# Substitutions in a nanobody directed at MnmG

The starting design is a 125-residue nanobody (VHH) that sits against a mostly helical surface of its target, the tRNA-5-carboxymethylaminomethyl-2-thiouridine(34) synthesis protein MnmG from Gammaproteobacteria. The target sequence may represent just one domain of that protein. All structures and outcomes described here are predicted by a model, and none comes from an experiment.

Target sequence: MQAKYHGYIERQQEEIERQQRNEHKHLPADLNYQQVRGLSAEVCEKLAATRPETIGQAARIPGMTPAAVSLLLVYLKKAGQARQSA

Starting design: QVQLVESGGGSVQAGGSLRLSCAASGNISSLLAMGWFRQGPGKEREGVASIVPEIDNTYYTDSVKGRFTISQDNAKNTIYLQMNSLKPEDTAMYFCAGKEYGSDIDFFGLDYNYWGRGTQVTVSS

Here is the predicted structure of the unmutated complex.
């Protein structure tokens, strides 16, 4: 009983910590937003005009959606993996 | 082409727990998100929980937050829905769905590209 309930609380805490880490993730100044799979031209234009430094800043741009932020996060993860294997 | 197969539905008394599974196959690399939806008797289909598997980000509707947990096993291309503290109003056909990449997505919108056949969950008082 307590072990099951403890595991649930731990999962919720992990989700909160992940969101906090994502908030501070850096967006490289040389990021080509047109290379981010799934972004519309409109979203790419907003990102290029604003040039946010972090995911949190990008998420606060008017018209930015959780899906657009997820696309950025997926792209950053894959780009980070490519640099590590170089 | 993505195929989604749900399992784990059944009958349970109020306060009980069930775990649903959704196995994905086919061109799963085309999916940004997967989610659970449900449709109760005489009601419209509604979102329950969604996940972006690549980054393990999760989203929940208010009615299930704190009681349901979506999770995944990337090695098996499977997502799960752990349903605790079940209530009679959770009675519904539960559907697994997959959404392709796009920036105008509502994670709980009904415009998902792929749908499973559903698994029935019945919660008795």
């Amino acid at each position: 009983m307590q072990a099951k309930y403890h595991g649930y609380i731990e999962r919720q805490q992990e989700e909160i910590e992940r969101q906090q880490r994502n908030e501070h993730k850096h967006l490289p100044a040389d990021l080509n937003y047109q290379q981010v799979r799934g972004l519309s031209a409109e979203v790419c234009e907003k990102l290029a005009a604003t040039r946010p430094e972090t995911i949190g800043q990008a998420a606060r741009i008017p018209g930015m959606t959780p899906a657009a932020v997820s696309l950025l996060l997926v792209y950053l993860k894959k780009a980070g993996q490519a640099r590590q294997s170089a | 082409q993505v195929q989604l197969v749900e399992s784990g539905g059944g009958s349970v008394q109020a306060g009980g727990s069930l775990r649903l599974s959704c196995a994905a196959s086919g061109n799963i690399s085309s999916l940004l998100a997967m989610g659970w939806f449900r449709q109760g008797p005489g009601k419209e289909r509604e979102g329950v929980a969604s996940i972006v598997p690549e980054i393990d980000n999760t989203y929940y509707t208010d009615s299930v937050k704190g009681r349901f947990t979506i999770s995944q096993d990337n090695a098996k291309n499977t997502i799960y829905l752990q349903m605790n503290s079940l209530k009679p109003e959770d009675t519904a056909m539960y559907f697994c769905a997959g959404k392709e990449y796009g920036s105008d997505i509502d994670f709980f919108g009904l415009d998902y590209n792929y749908w499973g056949r559903g698994t029935q969950v019945t919660v008795s008082s």

Residues are numbered sequentially along each chain, without an antibody numbering scheme. Binder L32 in CDR1, together with V52, E54 and I55 in CDR2, rests on the target helix bearing S70, L71, L73 and V74. From CDR3, I105 and F107 cover the neighboring patch at target P66 and A67, Y101 lies between target R37 and L71, and S103 hydrogen bonds to the target loop at G38 and S40.

The rest of the interface is more polar. Binder D56 forms salt bridges with target R11 and R18, while binder N57, T58 and nearby framework residues reach target Y8, R11, E15 and N22.

Each design below makes one substitution in the working design, meaning the best so far, and is compared with it. At first, the starting design fills that role.

## F107P

Replacing F107 in CDR3 with proline greatly reduces predicted binding. The phenylalanine ring lies against target P66 and A67, whereas the proline variant cannot be placed on the target with any confidence. Those small nonpolar residues probably suit a broad, wholly nonpolar ring. Proline offers much less surface and also restricts the loop's backbone. F107 stays.

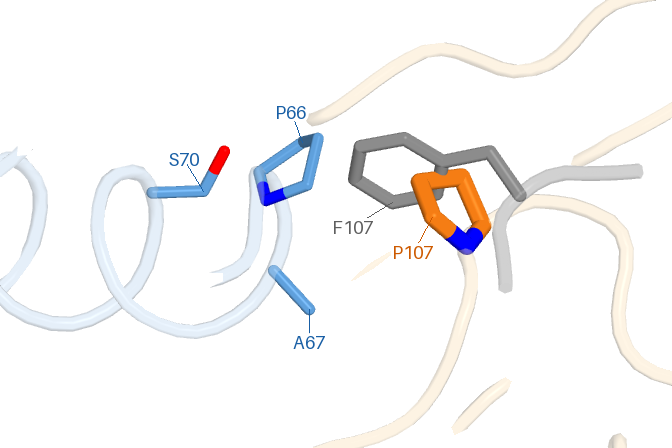
F107P beside target P66, A67 and S70, with the old side chain in gray, the new one in orange and target residues in blue. Throughout, dashed lines are the polar contacts of just the one model drawn; the description keeps to bonds found in a majority of the models.

## Y101Q

With glutamine in place of Y101 in CDR3, predicted binding is reduced. Glutamine still lies against target R37 and L71 and even adds hydrogen bonds to R37. Some packing appears elsewhere, but binder S103 loses contacts along target G38, L39 and S40. The new polar bonds apparently cannot make up for a large hydrophobic ring and the disturbed loop contacts, so tyrosine is retained.

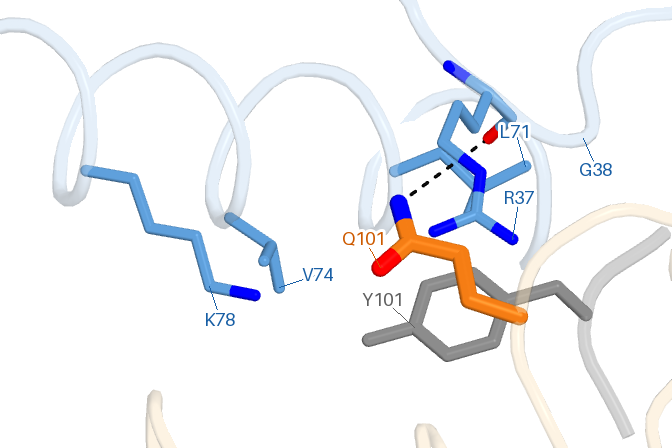
Y101Q with target R37, G38, L71, V74 and K78.

## I55Y

The CDR2 substitution I55Y sharply reduces predicted binding. Isoleucine fits against target S70, L73 and V74, and no reliable binding arrangement emerges with tyrosine. A compact aliphatic side chain is a natural partner for leucine and valine on a helix surface, and the longer, rigid tyrosine may simply lack room. The working design keeps I55.

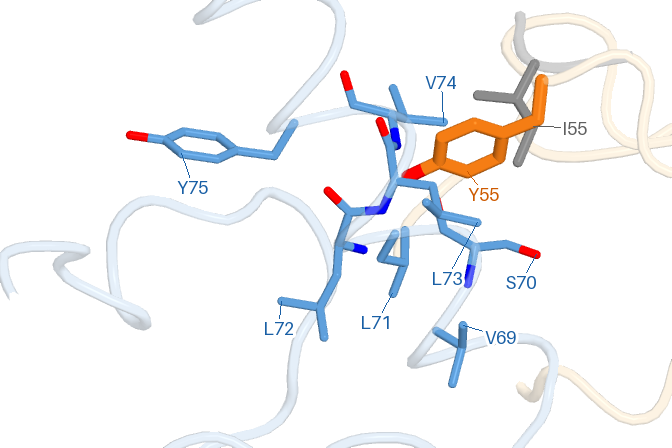
I55Y, with the variant laid onto the earlier design's pose beside target residues V69 through Y75.

## S30N

Predicted binding is essentially unchanged when S30 in CDR1 becomes asparagine. Both residues only graze target R37, so exchanging one small polar side chain for another at this edge seems to matter little. The substitution is not carried forward.

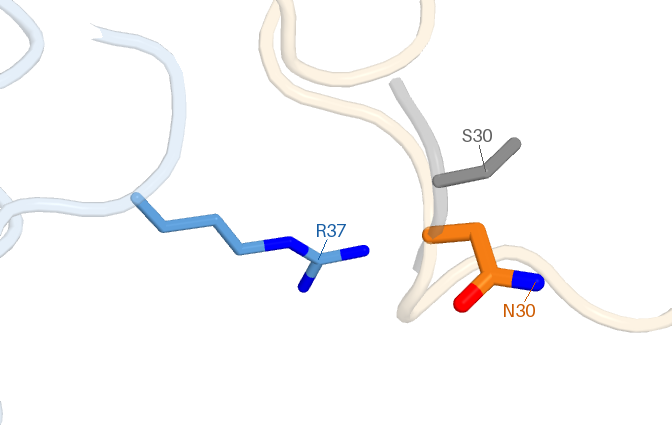
S30N near target R37.

## D56P

Changing D56 in CDR2 to proline reduces predicted binding. Aspartate forms salt bridges with target R11 and R18, and it also packs against R18 and hydrogen bonds to it through the backbone. Proline keeps only a marginal contact with R18. The likely cost is the loss of a negative charge between the positive arginines, perhaps compounded by a stiffer backbone. D56 remains.

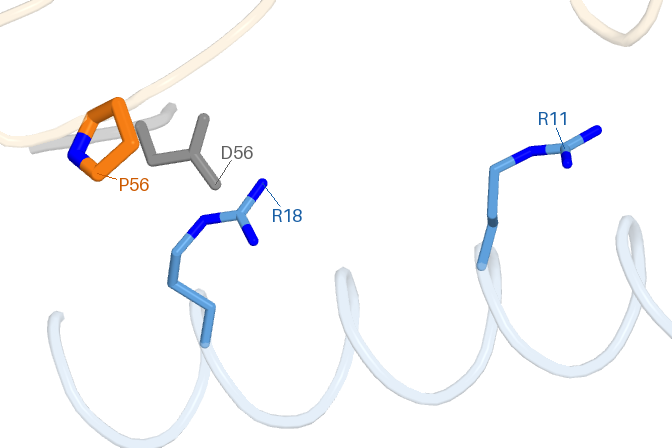
D56P with target R11 and R18.

## S29G

S29G, in CDR1, leaves predicted binding about the same. Serine only brushes target R37, and glycine has no consistent target contact. Binder E54 gains packing against target K77, without evident benefit. Like its neighbor at position 30, this serine appears to contribute little, and the working design stays as it is.

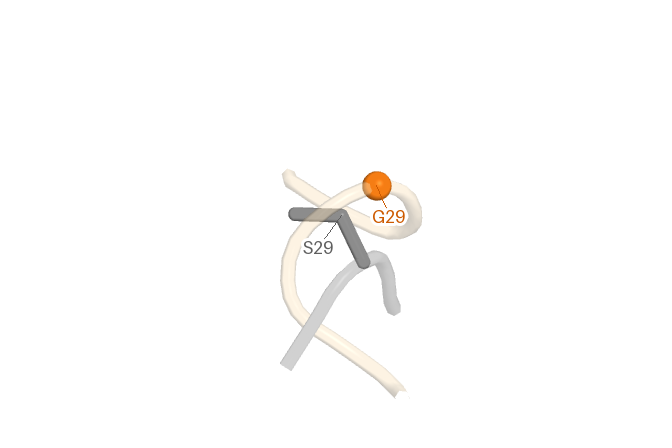
S29G, with no target residue close enough to be drawn.

## L32F

Phenylalanine in place of L32 in CDR1 improves predicted binding. Leucine reaches only target L71, whereas the ring spreads across target S70, L71 and V74. Binder E54 also gains packing against target K78.

The larger side chain probably fills available space over the helix, burying more nonpolar surface while preserving the original contact. The L32F variant becomes the working design.

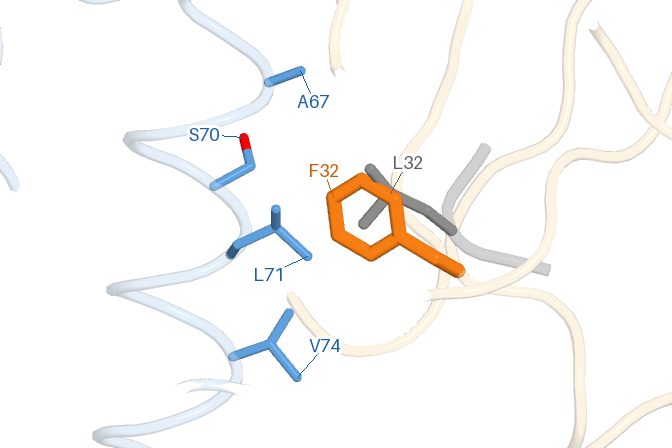
L32F with target A67, S70, L71 and V74.

## Y101D

Predicted binding is reduced when Y101 in CDR3 becomes aspartate. The new residue forms a salt bridge with target R37 but gives up tyrosine's packing against R37 and L71. Elsewhere, binder I70 and S71 gain contacts with target R11, and binder E54 loses its packing on target K78.

An arginine offers a hydrocarbon stem and a flat face as well as a charge. Here, covering that surface and the adjacent leucine seems to be worth more than pairing the charge. Y101 is kept.

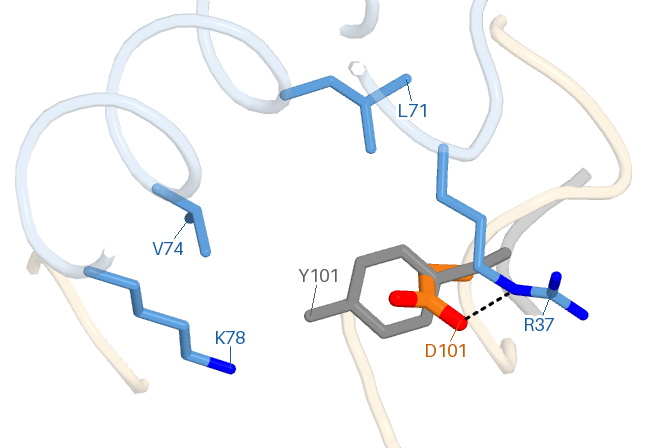
Y101D with target R37, L71, V74 and K78.

## K99R

Exchanging K99 in CDR3 for arginine improves predicted binding. Neither residue makes a persistent contact with the target, so the contacts do not explain the gain. Arginine keeps the positive charge and might support the loop from within the nanobody, but this is conjecture. The working design now carries L32F+K99R.

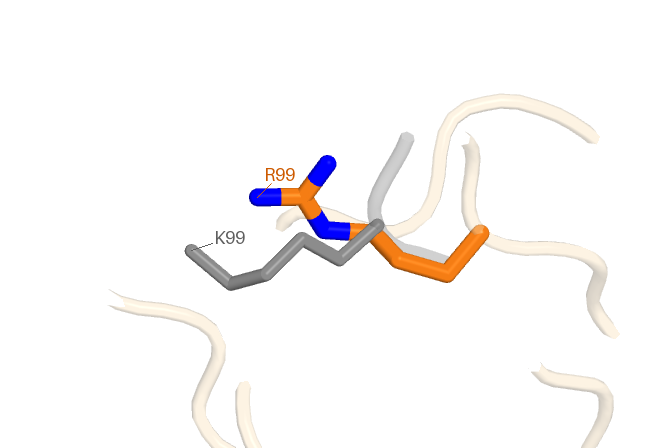
K99R, with no target residue near enough to appear.

## E54Q

The substitution E54Q in CDR2 brings a large reduction in predicted binding. Glutamate lies against target V74, K77 and K78, with a backbone hydrogen bond to K77. The glutamine variant adopts a different pose, in which residue 54 merely skims target G38, A67 and L71.

The side chains are nearly the same size, which points to charge as the cause. An acid beside the target lysines probably helps set the position of the whole nanobody. E54 stays.

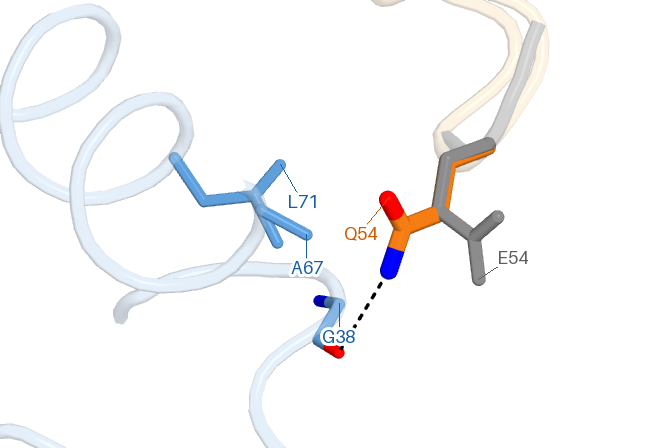
E54Q with target G38, A67 and L71, the earlier binder laid onto the variant's pose.

## N57L

Leucine at position 57 of CDR2, replacing asparagine, reduces predicted binding. Although N57 hydrogen bonds to target N22 in the starting design, in the working design it only lightly touches target R18, N22, S70 and L73. Leucine is similarly loose and no longer reaches L73.

Elsewhere, binder S29 and S103 gain hydrogen bonds to the target loop, while binder Y101 and S103 lose some packing. These mixed changes give no clear explanation, though leucine may be a poor match for such polar surroundings. Asparagine is retained.

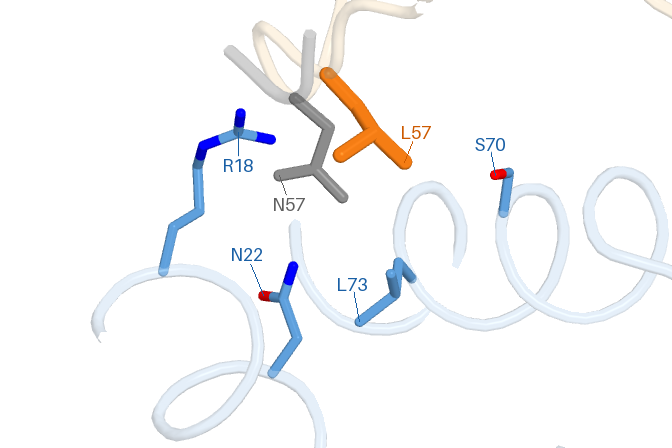
N57L with target R18, N22, S70 and L73.

## E54D

Shortening E54 in CDR2 to aspartate leaves predicted binding roughly unchanged. Aspartate preserves the packing against target V74 and the backbone hydrogen bond to target K77, and it forms a salt bridge with target K78. Binder Y101 loses its contact with target V74.

Read alongside E54Q, this design suggests that negative charge matters more here than side-chain length. With no advantage to the exchange, the working design keeps glutamate.

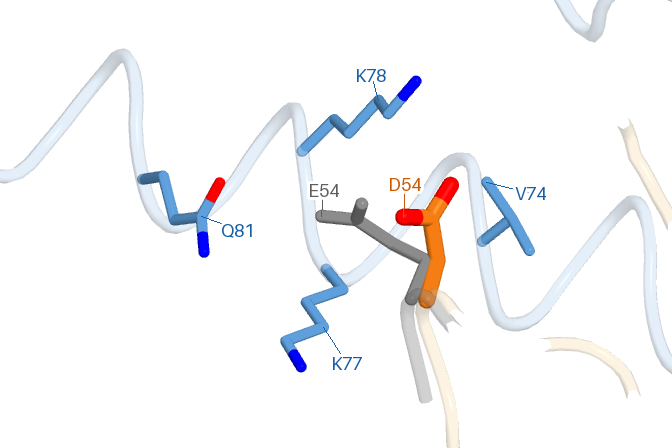
E54D with target V74, K77, K78 and Q81.

## Y101F

Y101F, in CDR3, makes no appreciable difference to predicted binding. Phenylalanine covers target R37, L71 and V74 just as tyrosine does in the working design, although binder E54 loses its packing against target K78. The hydroxyl therefore seems dispensable, with the hydrophobic ring doing the useful work. The substitution is not adopted.

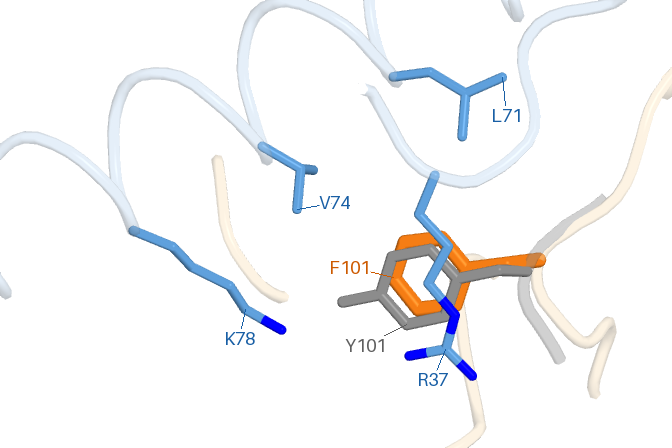
Y101F with target R37, L71, V74 and K78.

## S103E

Predicted binding improves when S103 in CDR3 becomes glutamate. Serine touches target S40 and shares a backbone-to-backbone hydrogen bond with target G38, while glutamate keeps only the S40 contact. The gains lie across the interface, where binder T58 and Y60 pack against target E15 and Y60 hydrogen bonds to it.

No salt bridge appears for the new glutamate, so its charge is not an obvious explanation. A looser hold on the target loop may let the nanobody settle better against target E15. The working design becomes L32F+K99R+S103E.

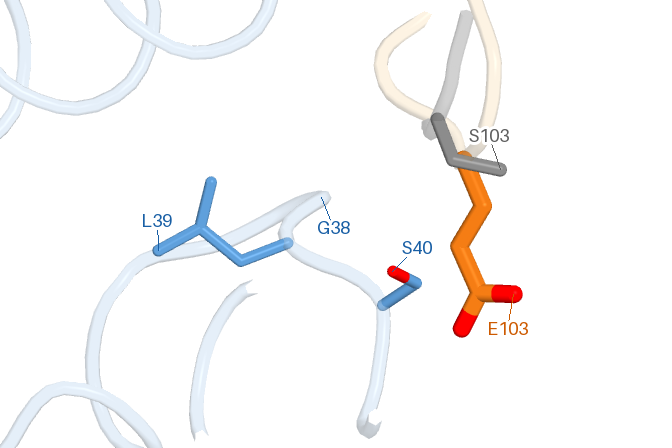
S103E with target G38, L39 and S40.

## T58S

With serine replacing T58 in CDR2, predicted binding holds about level. The hydrogen bond to target E15 survives, while threonine's packing against that residue is lost. The shared hydroxyl thus appears more useful than the extra methyl group. T58 stays in the working design.

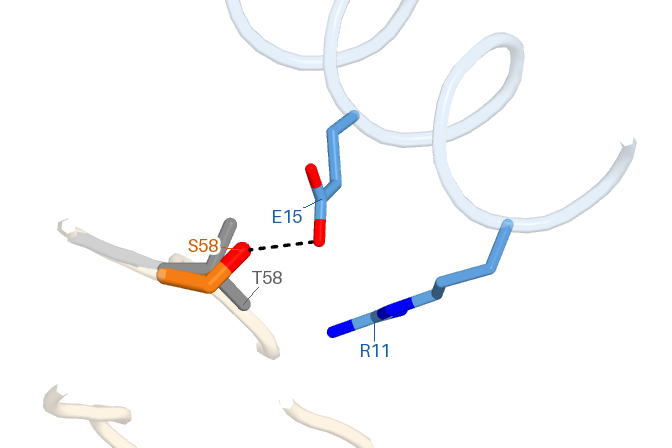
T58S with target R11 and E15.

## F107Y

Converting F107 in CDR3 to tyrosine greatly reduces predicted binding. Packing against target P66 and A67 gives way to glancing contact with A67 and S70, and the pose shifts. Binder S29, Y101 and E103 pick up hydrogen bonds, but binder D56 loses its salt bridge to target R11, along with its packing and backbone hydrogen bond to target R18.

The added hydroxyl probably finds neither room nor a suitable partner where the ring normally sits. The consequences appear to extend to the far side of the interface. Phenylalanine is kept.

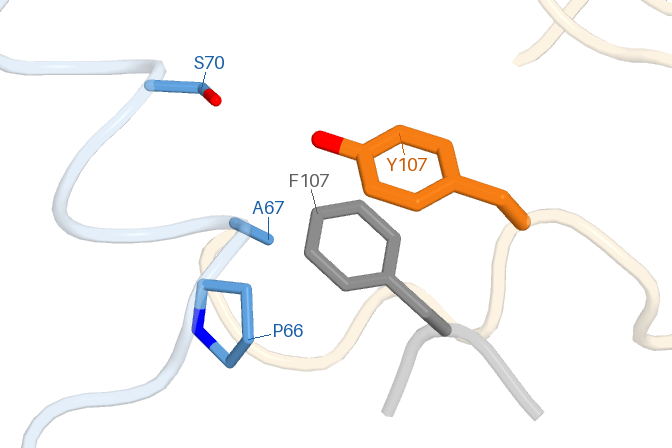
F107Y with target P66, A67 and S70.

## Y101H

Histidine in place of Y101 in CDR3 reduces predicted binding severely. It stays against target R37 but loses target L71 and V74. The nanobody shifts, and binder F32 loses contact with target V74, binder E54 its packing on target K78, and binder D56 its salt bridge to target R11.

Histidine is aromatic, but it is smaller and more polar than tyrosine or phenylalanine. Taken together, the variants at this position suggest a need for a large hydrophobic ring that spans the target's loop and helix. Y101 remains.

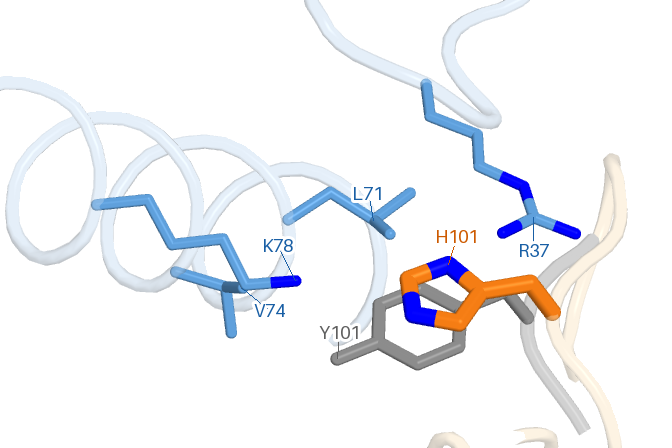
Y101H with target R37, L71, V74 and K78.

## E103D

Predicted binding is greatly reduced when E103 in CDR3 is shortened to aspartate. Where glutamate touches only target S40, aspartate nestles against target L39, S40, V43 and A68 and forms hydrogen bonds with target G38, S40 and T65. Binder S29 also gains a backbone hydrogen bond to target R37. However, binder D56 loses its salt bridge to target R11 and its packing on R18, and binder N57 loses its hydrogen bond to target N22.

The shorter acid may draw CDR3 into the target loop at the expense of CDR2, while partly burying a charge that serine would not carry. Abundant local contacts can therefore accompany weaker predicted binding. E103 is retained.

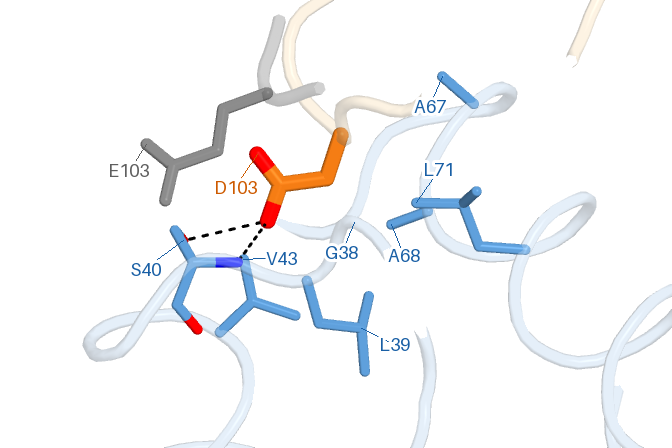
E103D with target G38, L39, S40, V43, A67, A68 and L71, the earlier binder laid onto the variant's pose.

## I105K

Substituting lysine for I105 in CDR3 reduces predicted binding. Isoleucine rests on target A67, which lysine hardly contacts. Binder F32 and D104 gain contacts, but binder E54, T58 and E103 lose interactions with target K78, E15 and S40, respectively. A flexible, charged side chain is probably a poor cover for alanine's methyl group. The working design keeps I105.

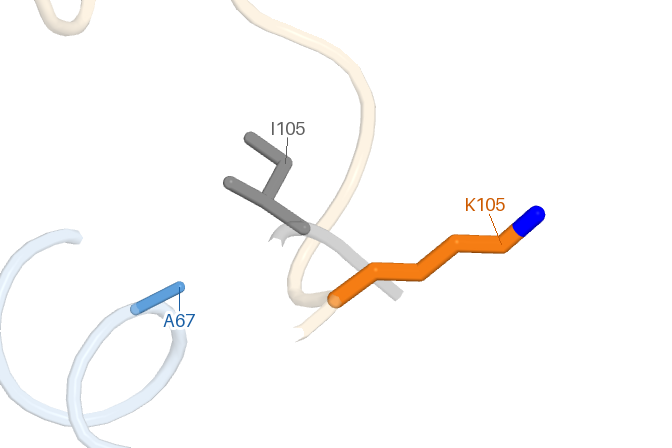
I105K beside target A67.

## L32F+K99R+S103E

The best design overall carries L32F+K99R+S103E. Its predicted binding is greatly improved over that of the starting design, and its interface is modelled with confidence.

Final design: QVQLVESGGGSVQAGGSLRLSCAASGNISSLFAMGWFRQGPGKEREGVASIVPEIDNTYYTDSVKGRFTISQDNAKNTIYLQMNSLKPEDTAMYFCAGREYGEDIDFFGLDYNYWGRGTQVTVSS

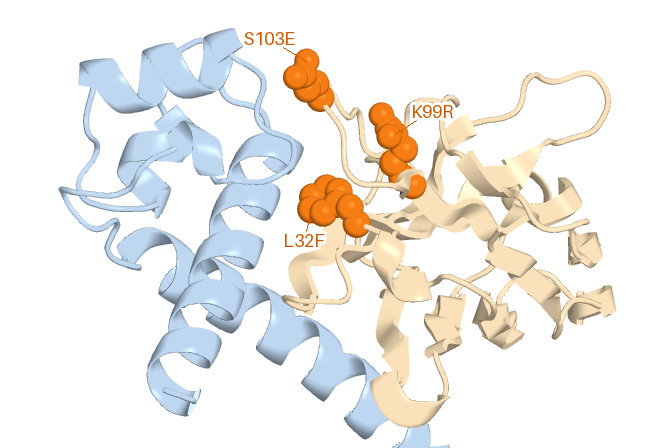
The whole final complex, with the target in pale blue, the binder in pale orange and the side chains of L32F+K99R+S103E as orange spheres.

## What this target wants from a binder

The predictions favor closely fitted hydrophobic cover over the target helix from P66 to V74. On the binder, this means phenylalanine at 32 and 107, isoleucine at 55 and 105, and tyrosine or phenylalanine at 101, where the ring also meets target R37. They disfavor tyrosine at 55, proline or tyrosine at 107, lysine at 105, and smaller polar residues at 101, even those that add a hydrogen bond or salt bridge.

Around this core, the predictions favor acids facing the target's basic residues: glutamate or aspartate at binder 54 beside target K77 and K78, and aspartate at binder 56 between target R11 and R18. The uncharged replacements tried at these positions reduce predicted binding. Binder 57 does better with asparagine than leucine near target N22, and either threonine or serine at binder 58 can hydrogen bond to target E15, alongside framework Y60. The substitutions tried at binder 29 and 30 make little difference.

Arginine is favored at binder 99, for reasons the contacts do not reveal. At binder 103, glutamate is favored and aspartate is best avoided. Overall, the predictions favor designs that keep both the hydrophobic core and the polar CDR2 contacts seated over those that gain local contacts at the expense of either.